A lone tryptophan, with valines nearby, marked the binding site on this EthD family reductase. The site ran from a helical stretch rich in acidic residues across a hydrophobic strand to a neighbouring loop.

Target sequence: MIKLTFVFRRPKHIADFEEHWANEFVPLVEQLPGLCRVSVAVVIGEPSGPSNFYKLHELYFSDRAALDAALASAQGVQAEQLLKTFAADITTLLFSEHFEEDVRAGTTV

The starting design was a helical minibinder of 74 residues: MEFKSEDEAFAEFGLIYYLLRKALQRSDDGDPELRQAYEAYRKAFKRYDRDESDANFQRLFAAYQRARDELRRQ

Here is the predicted structure of the unmutated complex.
Amino acid sequence: MIKLTFVFRRPKHIADFEEHWANEFVPLVEQLPGLCRVSVAVVIGEPSGPSNFYKLHELYFSDRAALDAALASAQGVQAEQLLKTFAADITTLLFSEHFEEDVRAGTTV
Amino acid sequence: MEFKSEDEAFAEFGLIYYLLRKALQRSDDGDPELRQAYEAYRKAFKRYDRDESDANFQRLFAAYQRARDELRRQ
């Protein structure tokens, strides 16, 4: 699978970030064509203490062509424009090839 | 619920915000208790974000607890 990851650093005003992210950005990206899976992780810290990272938001697509089509869609263009209004200075976007396997592989059919 | 650190508290607050929005979308405005809990949580969170006093934190925590209880009812 191909994965698009939004790595959000800690926003200066968390409630203002959540207002735009949860109420506007999330509904918009969930309309992306070809979206297979979404994961959301909110950072709880680092071994040394507080973290500069706040949230990982990950969108999964079957392949690179599906990701490219989603980004080129009307919803994809709108989502990028919206993201820039509230998170441009705190967001890193990553494309990655995703593989996962259960550590108990071979115990299920 | 007790939080070990400020980061853990804000992680939970951010997650609940997301879960409340998803639950409201699923209910299609047919759950006024959930909507009231969501709106109270938004207001308390915004107030704390602008004035990080102990009193405003306690208000946010209370709104969080009510919102969490409404999510559990779903």

All structures and effects on binding described here were predicted by computation, and none was measured. The binder's first helix laid Tyr18 against target Trp21, Val26 and Val40, while its second helix ran along the target from His13 to Asn23. Each mutant was made from the current lead, meaning the best design up to that point.

The first mutant combined Asp7Ile, Arg42Thr and Asp49Ser. Binder Asp7 and Arg42 had formed salt bridges with target Arg10 and Glu19, respectively, and binder Asp49 had hydrogen-bonded to the target backbone at Ile14 and Ala15. Predicted binding was about the same, so the starting design remained the current lead. In a shifted pose, Ile7 rested on target Arg10 and Tyr54, Thr42 hardly reached the target, and Ser49 met target Ala15 and Asp16. Gains may have offset losses, but the individual effects could not be separated.

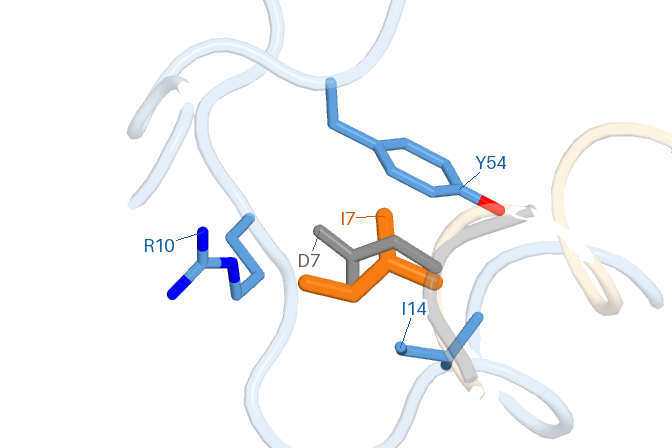
Asp7Ile near target Arg10, Ile14 and Tyr54, with the old binder overlaid on the new pose, the old side chain gray, the new one orange and target residues blue. In every panel, a dashed line is a polar contact in that particular model; the text follows the consensus of the predictions, so the two can differ.

Arg21Ala shortened a first-helix residue that had leaned on target Asn23. This mutant was expected to be a stronger binder and became the current lead. Ala21 sat against target Ala22, suggesting that a methyl group suited this close approach of helices better than a long, charged chain.

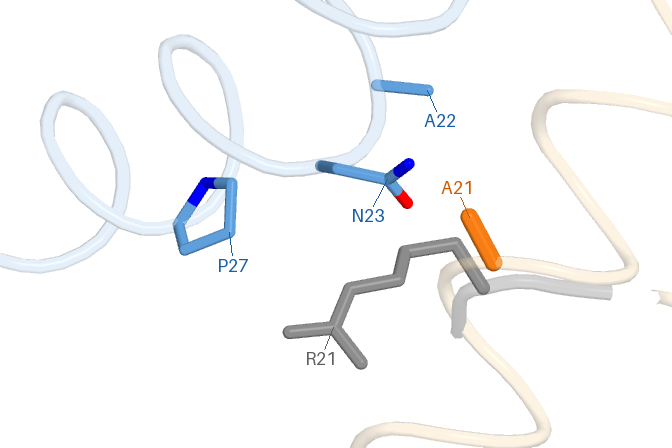
Arg21Ala beside target Ala22, Asn23 and Pro27.

One turn away, Tyr17Asn replaced a ring that lay across target Glu18, Glu19 and Ala22. The mutation was predicted to weaken binding and was dropped. No reliable pose emerged, so the loss of the ring's broad packing surface was only a plausible explanation.

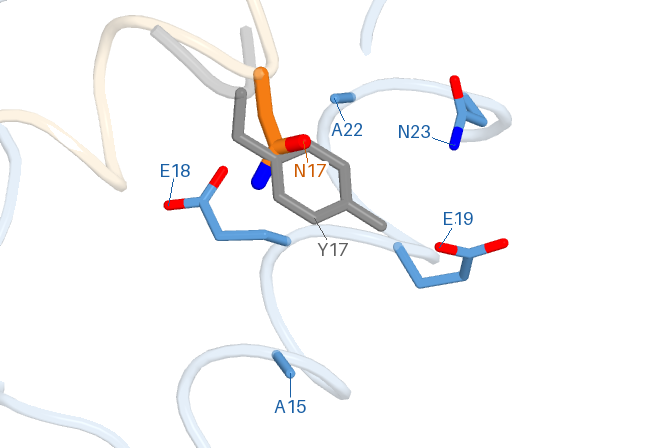
Tyr17Asn with target Glu18, Glu19 and Ala22.

Asp7Gln changed the first-helix aspartate that paired with target Arg10, touched Ile44, Gly45 and Pro50, and bonded to the Ser51 backbone. It was predicted to strengthen binding and was carried forward. Gln7 lay against target Ile44 and Ser51 and hydrogen-bonded to the backbone of Ser51 and Phe53. Glutamine's longer reach and its ability both to donate and to accept hydrogen bonds probably suited this loop.

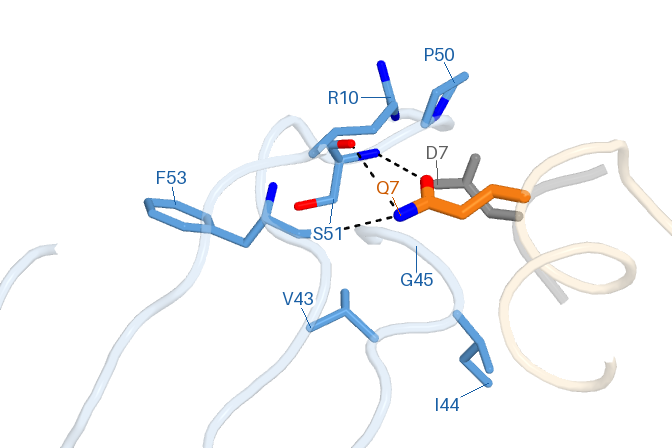
Asp7Gln among target Arg10, Ile44, Ser51 and Phe53.

Tyr17His put a different ring where the binder's tyrosine now contacted target Glu18 and Glu19. The result was expected to be a much weaker binder and was set aside. His17 kept only the Glu18 contact, and binder Lys46 lost a salt bridge to target Glu19. Like asparagine, histidine may have been too small to cover this part of the helix.

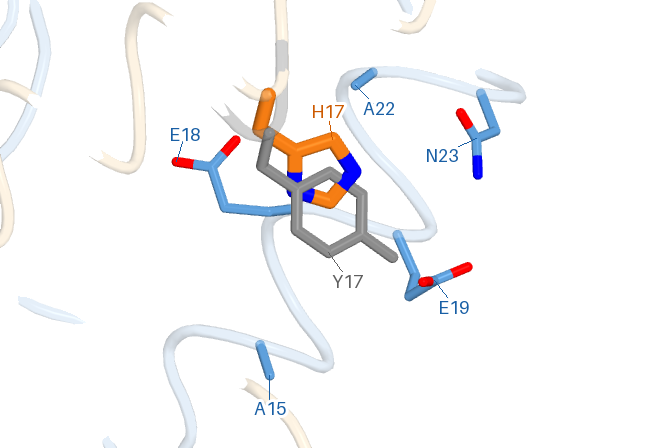
Tyr17His facing target Glu18, Glu19 and Ala22.

Glu8Lys reversed the charge of a first-helix residue resting on target Ile44. Predicted binding weakened sharply, and Glu8 stayed. The lysine only grazed Ile44. Lost packing may have contributed, although so small a change in contacts did not explain the size of the effect.

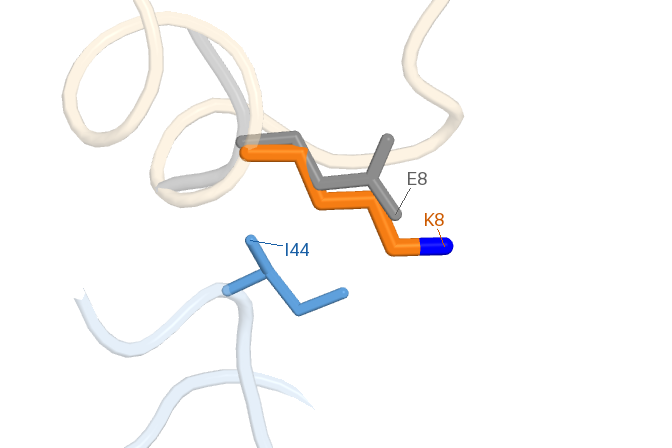
Glu8Lys next to target Ile44.

Ala11Val enlarged a first-helix side chain tucked against Val42 and Ile44 of the target. This mutation was predicted to weaken binding greatly and was not kept. Valine touched the same residues, but binder Gln7 lost its hold on target Ile44 and Ser51. The branched side chain probably propped the helix away from the loop.

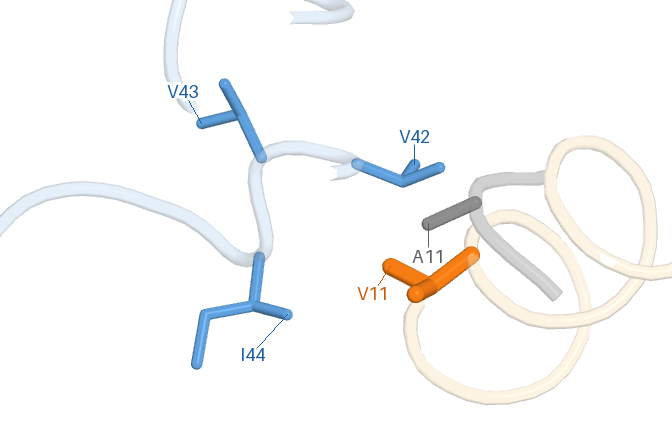
Ala11Val against target Val42, Val43 and Ile44.

Gln7Lys exchanged the glutamine that touched target Ile44 and bonded to the backbone of Ser51 and Phe53. A far weaker binder was expected, so the current lead stood. Lys7 merely brushed the loop, and binder Glu8 came off target Ile44. Lysine's amine, which cannot accept hydrogen bonds, was likely a poor substitute for the amide, and nearby target Arg10 may have repelled it.

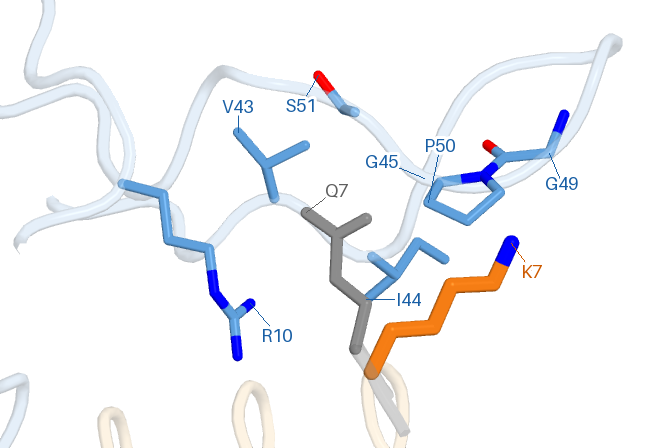
Gln7Lys near target Arg10, Ile44, Pro50 and Ser51.

Ala11Trp placed an indole where the binder's methyl group met target Val42 and Ile44. It was predicted to weaken binding severely and was discarded. Trp11 contacted Ile44 alone, while binder Gln7 lost its backbone bonds to target Ser51 and Phe53. Together with valine, this suggested that bulk here disturbed the interactions one turn away.

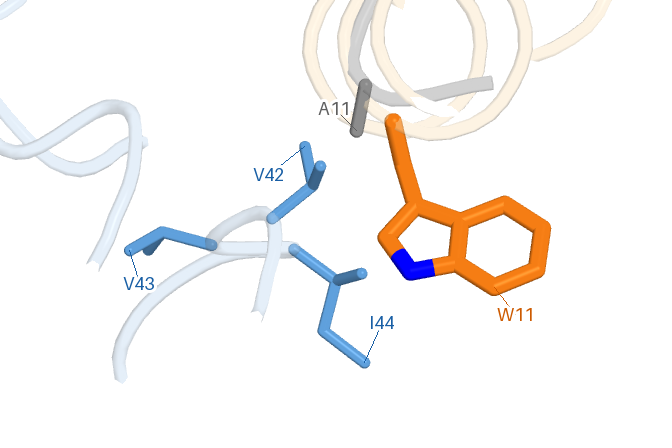
Ala11Trp beside target Val42, Val43 and Ile44.

Farther along the first helix, Gln25Arg altered a residue hydrogen-bonded to the backbone of target Ala22. The mutant was expected to be a stronger binder and took over as the current lead. Arg25 preserved that bond and also reached target Pro27, while binder Tyr17 gained a hydrogen bond to target Glu19 and contact with Ala22. The longer chain seemed to add packing without giving up the polar anchor.

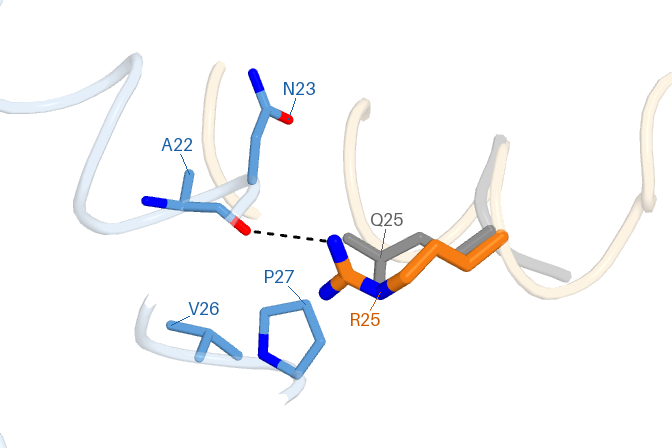
Gln25Arg with target Ala22, Asn23, Val26 and Pro27.

Gln7Met, Gly14Lys and Arg25Tyr came together. Binder Gln7 had bonded to target Arg10, Ser51 and Phe53, Gly14 had lain just within reach of target Glu18 and Tyr54, and Arg25 had held target Ala22 and Pro27. The combination was predicted to weaken binding greatly and was rejected. The binder could not be placed with confidence. Lost hydrogen bonds or crowding at the former glycine were possible causes, but no single mutation could be blamed.

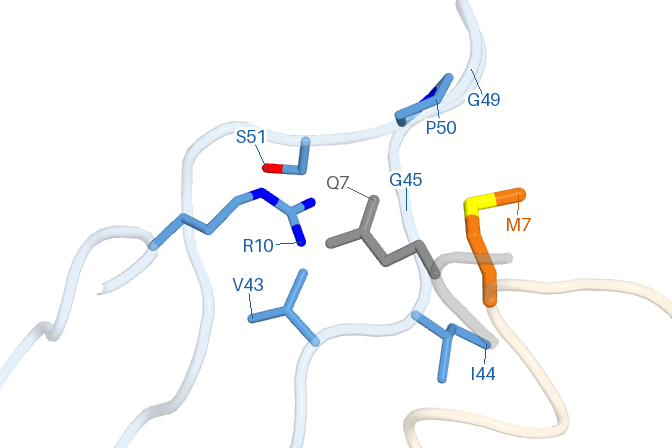
Gln7Met near target Arg10, Ile44 and Ser51.

Lys22Arg swapped the first-helix residue that formed a salt bridge with target Glu30. Binding was predicted to be essentially unchanged, and the lysine was retained. Arg22 made no lasting contact with the target, which suggested that the bridge contributed little.

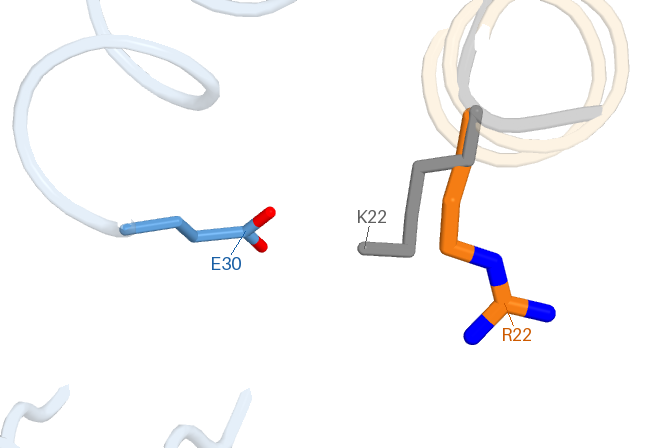
Lys22Arg opposite target Glu30.

Ala40Glu added a charge at a second-helix position with no persistent target contact. The mutant was expected to bind about as well as the current lead and was not adopted. The glutamate also stayed clear of the target, the likely reason it made little difference.

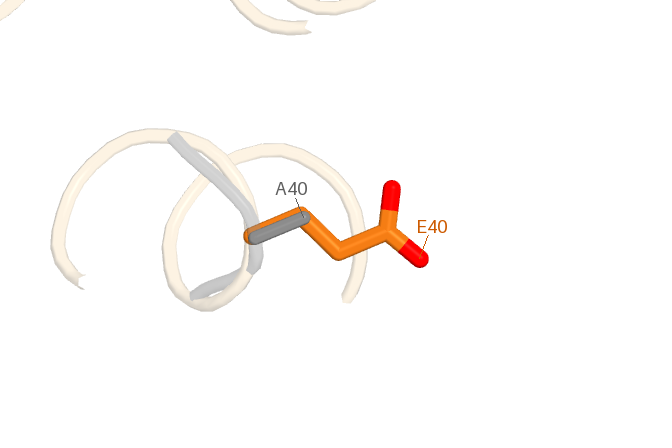
Ala40Glu, with no target residue close enough to be drawn.

On the same helix, Tyr38Lys replaced a tyrosine hydrogen-bonded to target Asn23. Weaker binding was predicted, leaving the current lead in place. Lys38 bonded to Asn23 as well, so the contacts did not explain the decline.

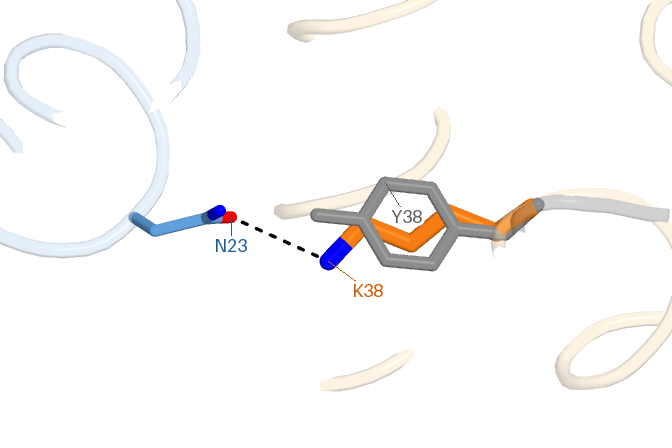
Tyr38Lys beside target Asn23.

Lys22His returned to the binder's salt-bridge partner for target Glu30. This mutant was expected to be a weaker binder and was passed over. His22 scarcely reached Glu30, while binder Leu15 gained contact with target Val42. Because arginine had lost the bridge without penalty, that loss alone was an unlikely cause.

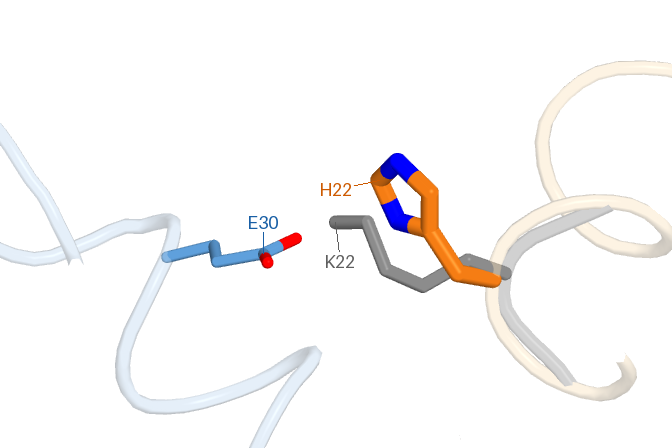
Lys22His opposite target Glu30.

Asp49Gly removed a second-helix side chain that touched target His13 and Ala15 and bonded to the backbone of Ile14, Ala15 and Asp16. The mutation was predicted to weaken binding greatly and was abandoned. Gly49 made only glancing contact with Ala15, and binder Phe45 left target Ile14. The aspartate had probably capped the exposed backbone NH groups at the start of the target helix, a benefit outweighing repulsion from target Asp16.

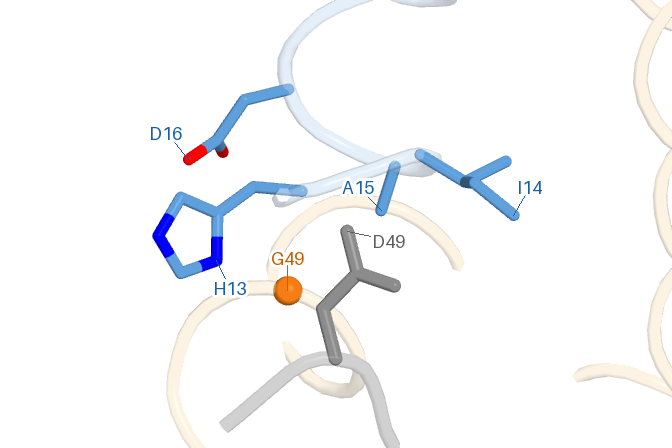
Asp49Gly with target His13, Ile14, Ala15 and Asp16.

Asp49Ile put a hydrocarbon in place of the same backbone-bonded aspartate. The mutant was expected to be a much weaker binder, and Asp49 remained. Ile49 lay against target Ala15, Asp16 and Glu19 without hydrogen bonds, so packing apparently could not replace a polar group. Serine, tolerated earlier, was at least polar, though it had come with other mutations and a shifted pose.

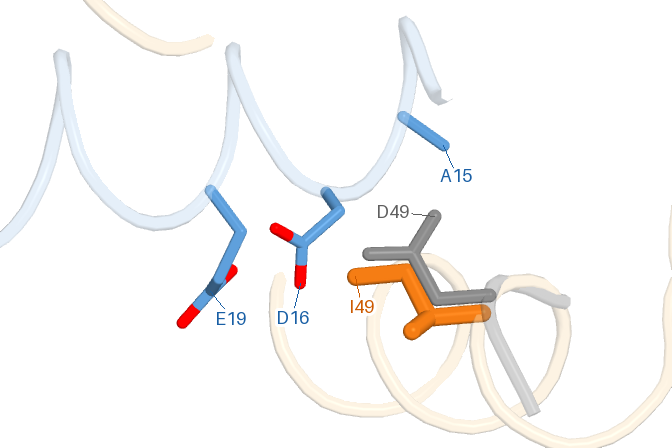
Asp49Ile near target Ala15, Asp16 and Glu19, with the old binder overlaid on the new pose.

Another mutant joined Arg26Ala, Tyr38Lys and Asp69Glu, one on each binder helix. Tyr38 had bonded to target Asn23, whereas Arg26 and Asp69 had no stable target contacts. Together the mutations were predicted to strengthen binding, and all were kept. Lys38 maintained the bond, and Ala26 and Glu69 stayed off the target. Binder Tyr17 moved its hydrogen bond from target Glu19 to Asn23, and binder Phe45 gained contact with target Glu18. Since Tyr38Lys alone had been unfavorable, the gain seemed to need one or both companions, for reasons the contacts left unclear.

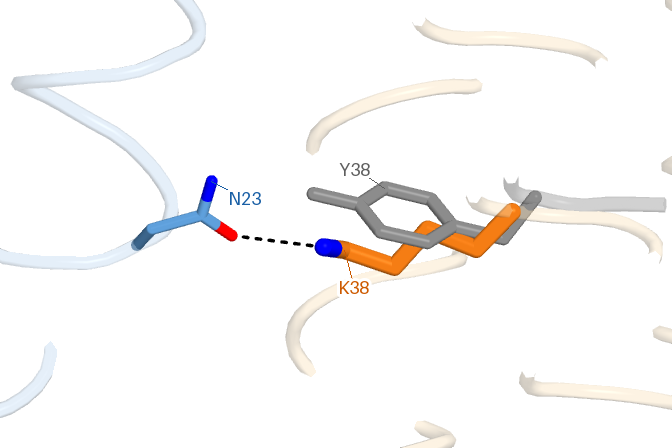
Tyr38Lys in the triple mutant, beside target Asn23.

That mutant was the best design overall, carrying Asp7Gln, Arg21Ala, Gln25Arg, Arg26Ala, Tyr38Lys and Asp69Glu. It was expected to be a far stronger binder than the starting design, and its interface was modelled with confidence.

Final sequence: MEFKSEQEAFAEFGLIYYLLAKALRASDDGDPELRQAKEAYRKAFKRYDRDESDANFQRLFAAYQRAREELRRQ

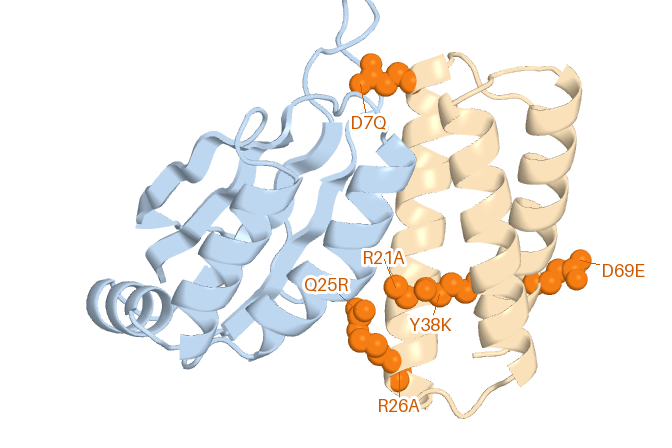
The final complex, with the target pale blue, the binder pale orange and side chains that differ from the start shown as orange spheres.

On the binder's first helix, the predictions favored glutamine at position 7 to bond with the target's loop backbone, glutamate at 8 against target Ile44, and tyrosine at 17 to span the target helix. They preferred alanine at the close approaches of positions 11 and 21, and arginine at 25 to reach target Ala22 and Pro27. On the second helix, they favored aspartate at 49 to meet the backbone of target Ile14 and Ala15. Binder Phe10 and Phe45 covered target Ile14, and binder Tyr18 covered target Trp21, although these aromatic residues were never varied.

The changes to avoid, by the same predictions, were added bulk at binder position 11, smaller side chains at 17, lysine at 7 or 8, histidine at 22, and glycine or isoleucine at 49. Lysine at 38 was favored only in combination. Overall, the models favored a close fit and hydrogen bonds to the target backbone more consistently than they favored salt bridges.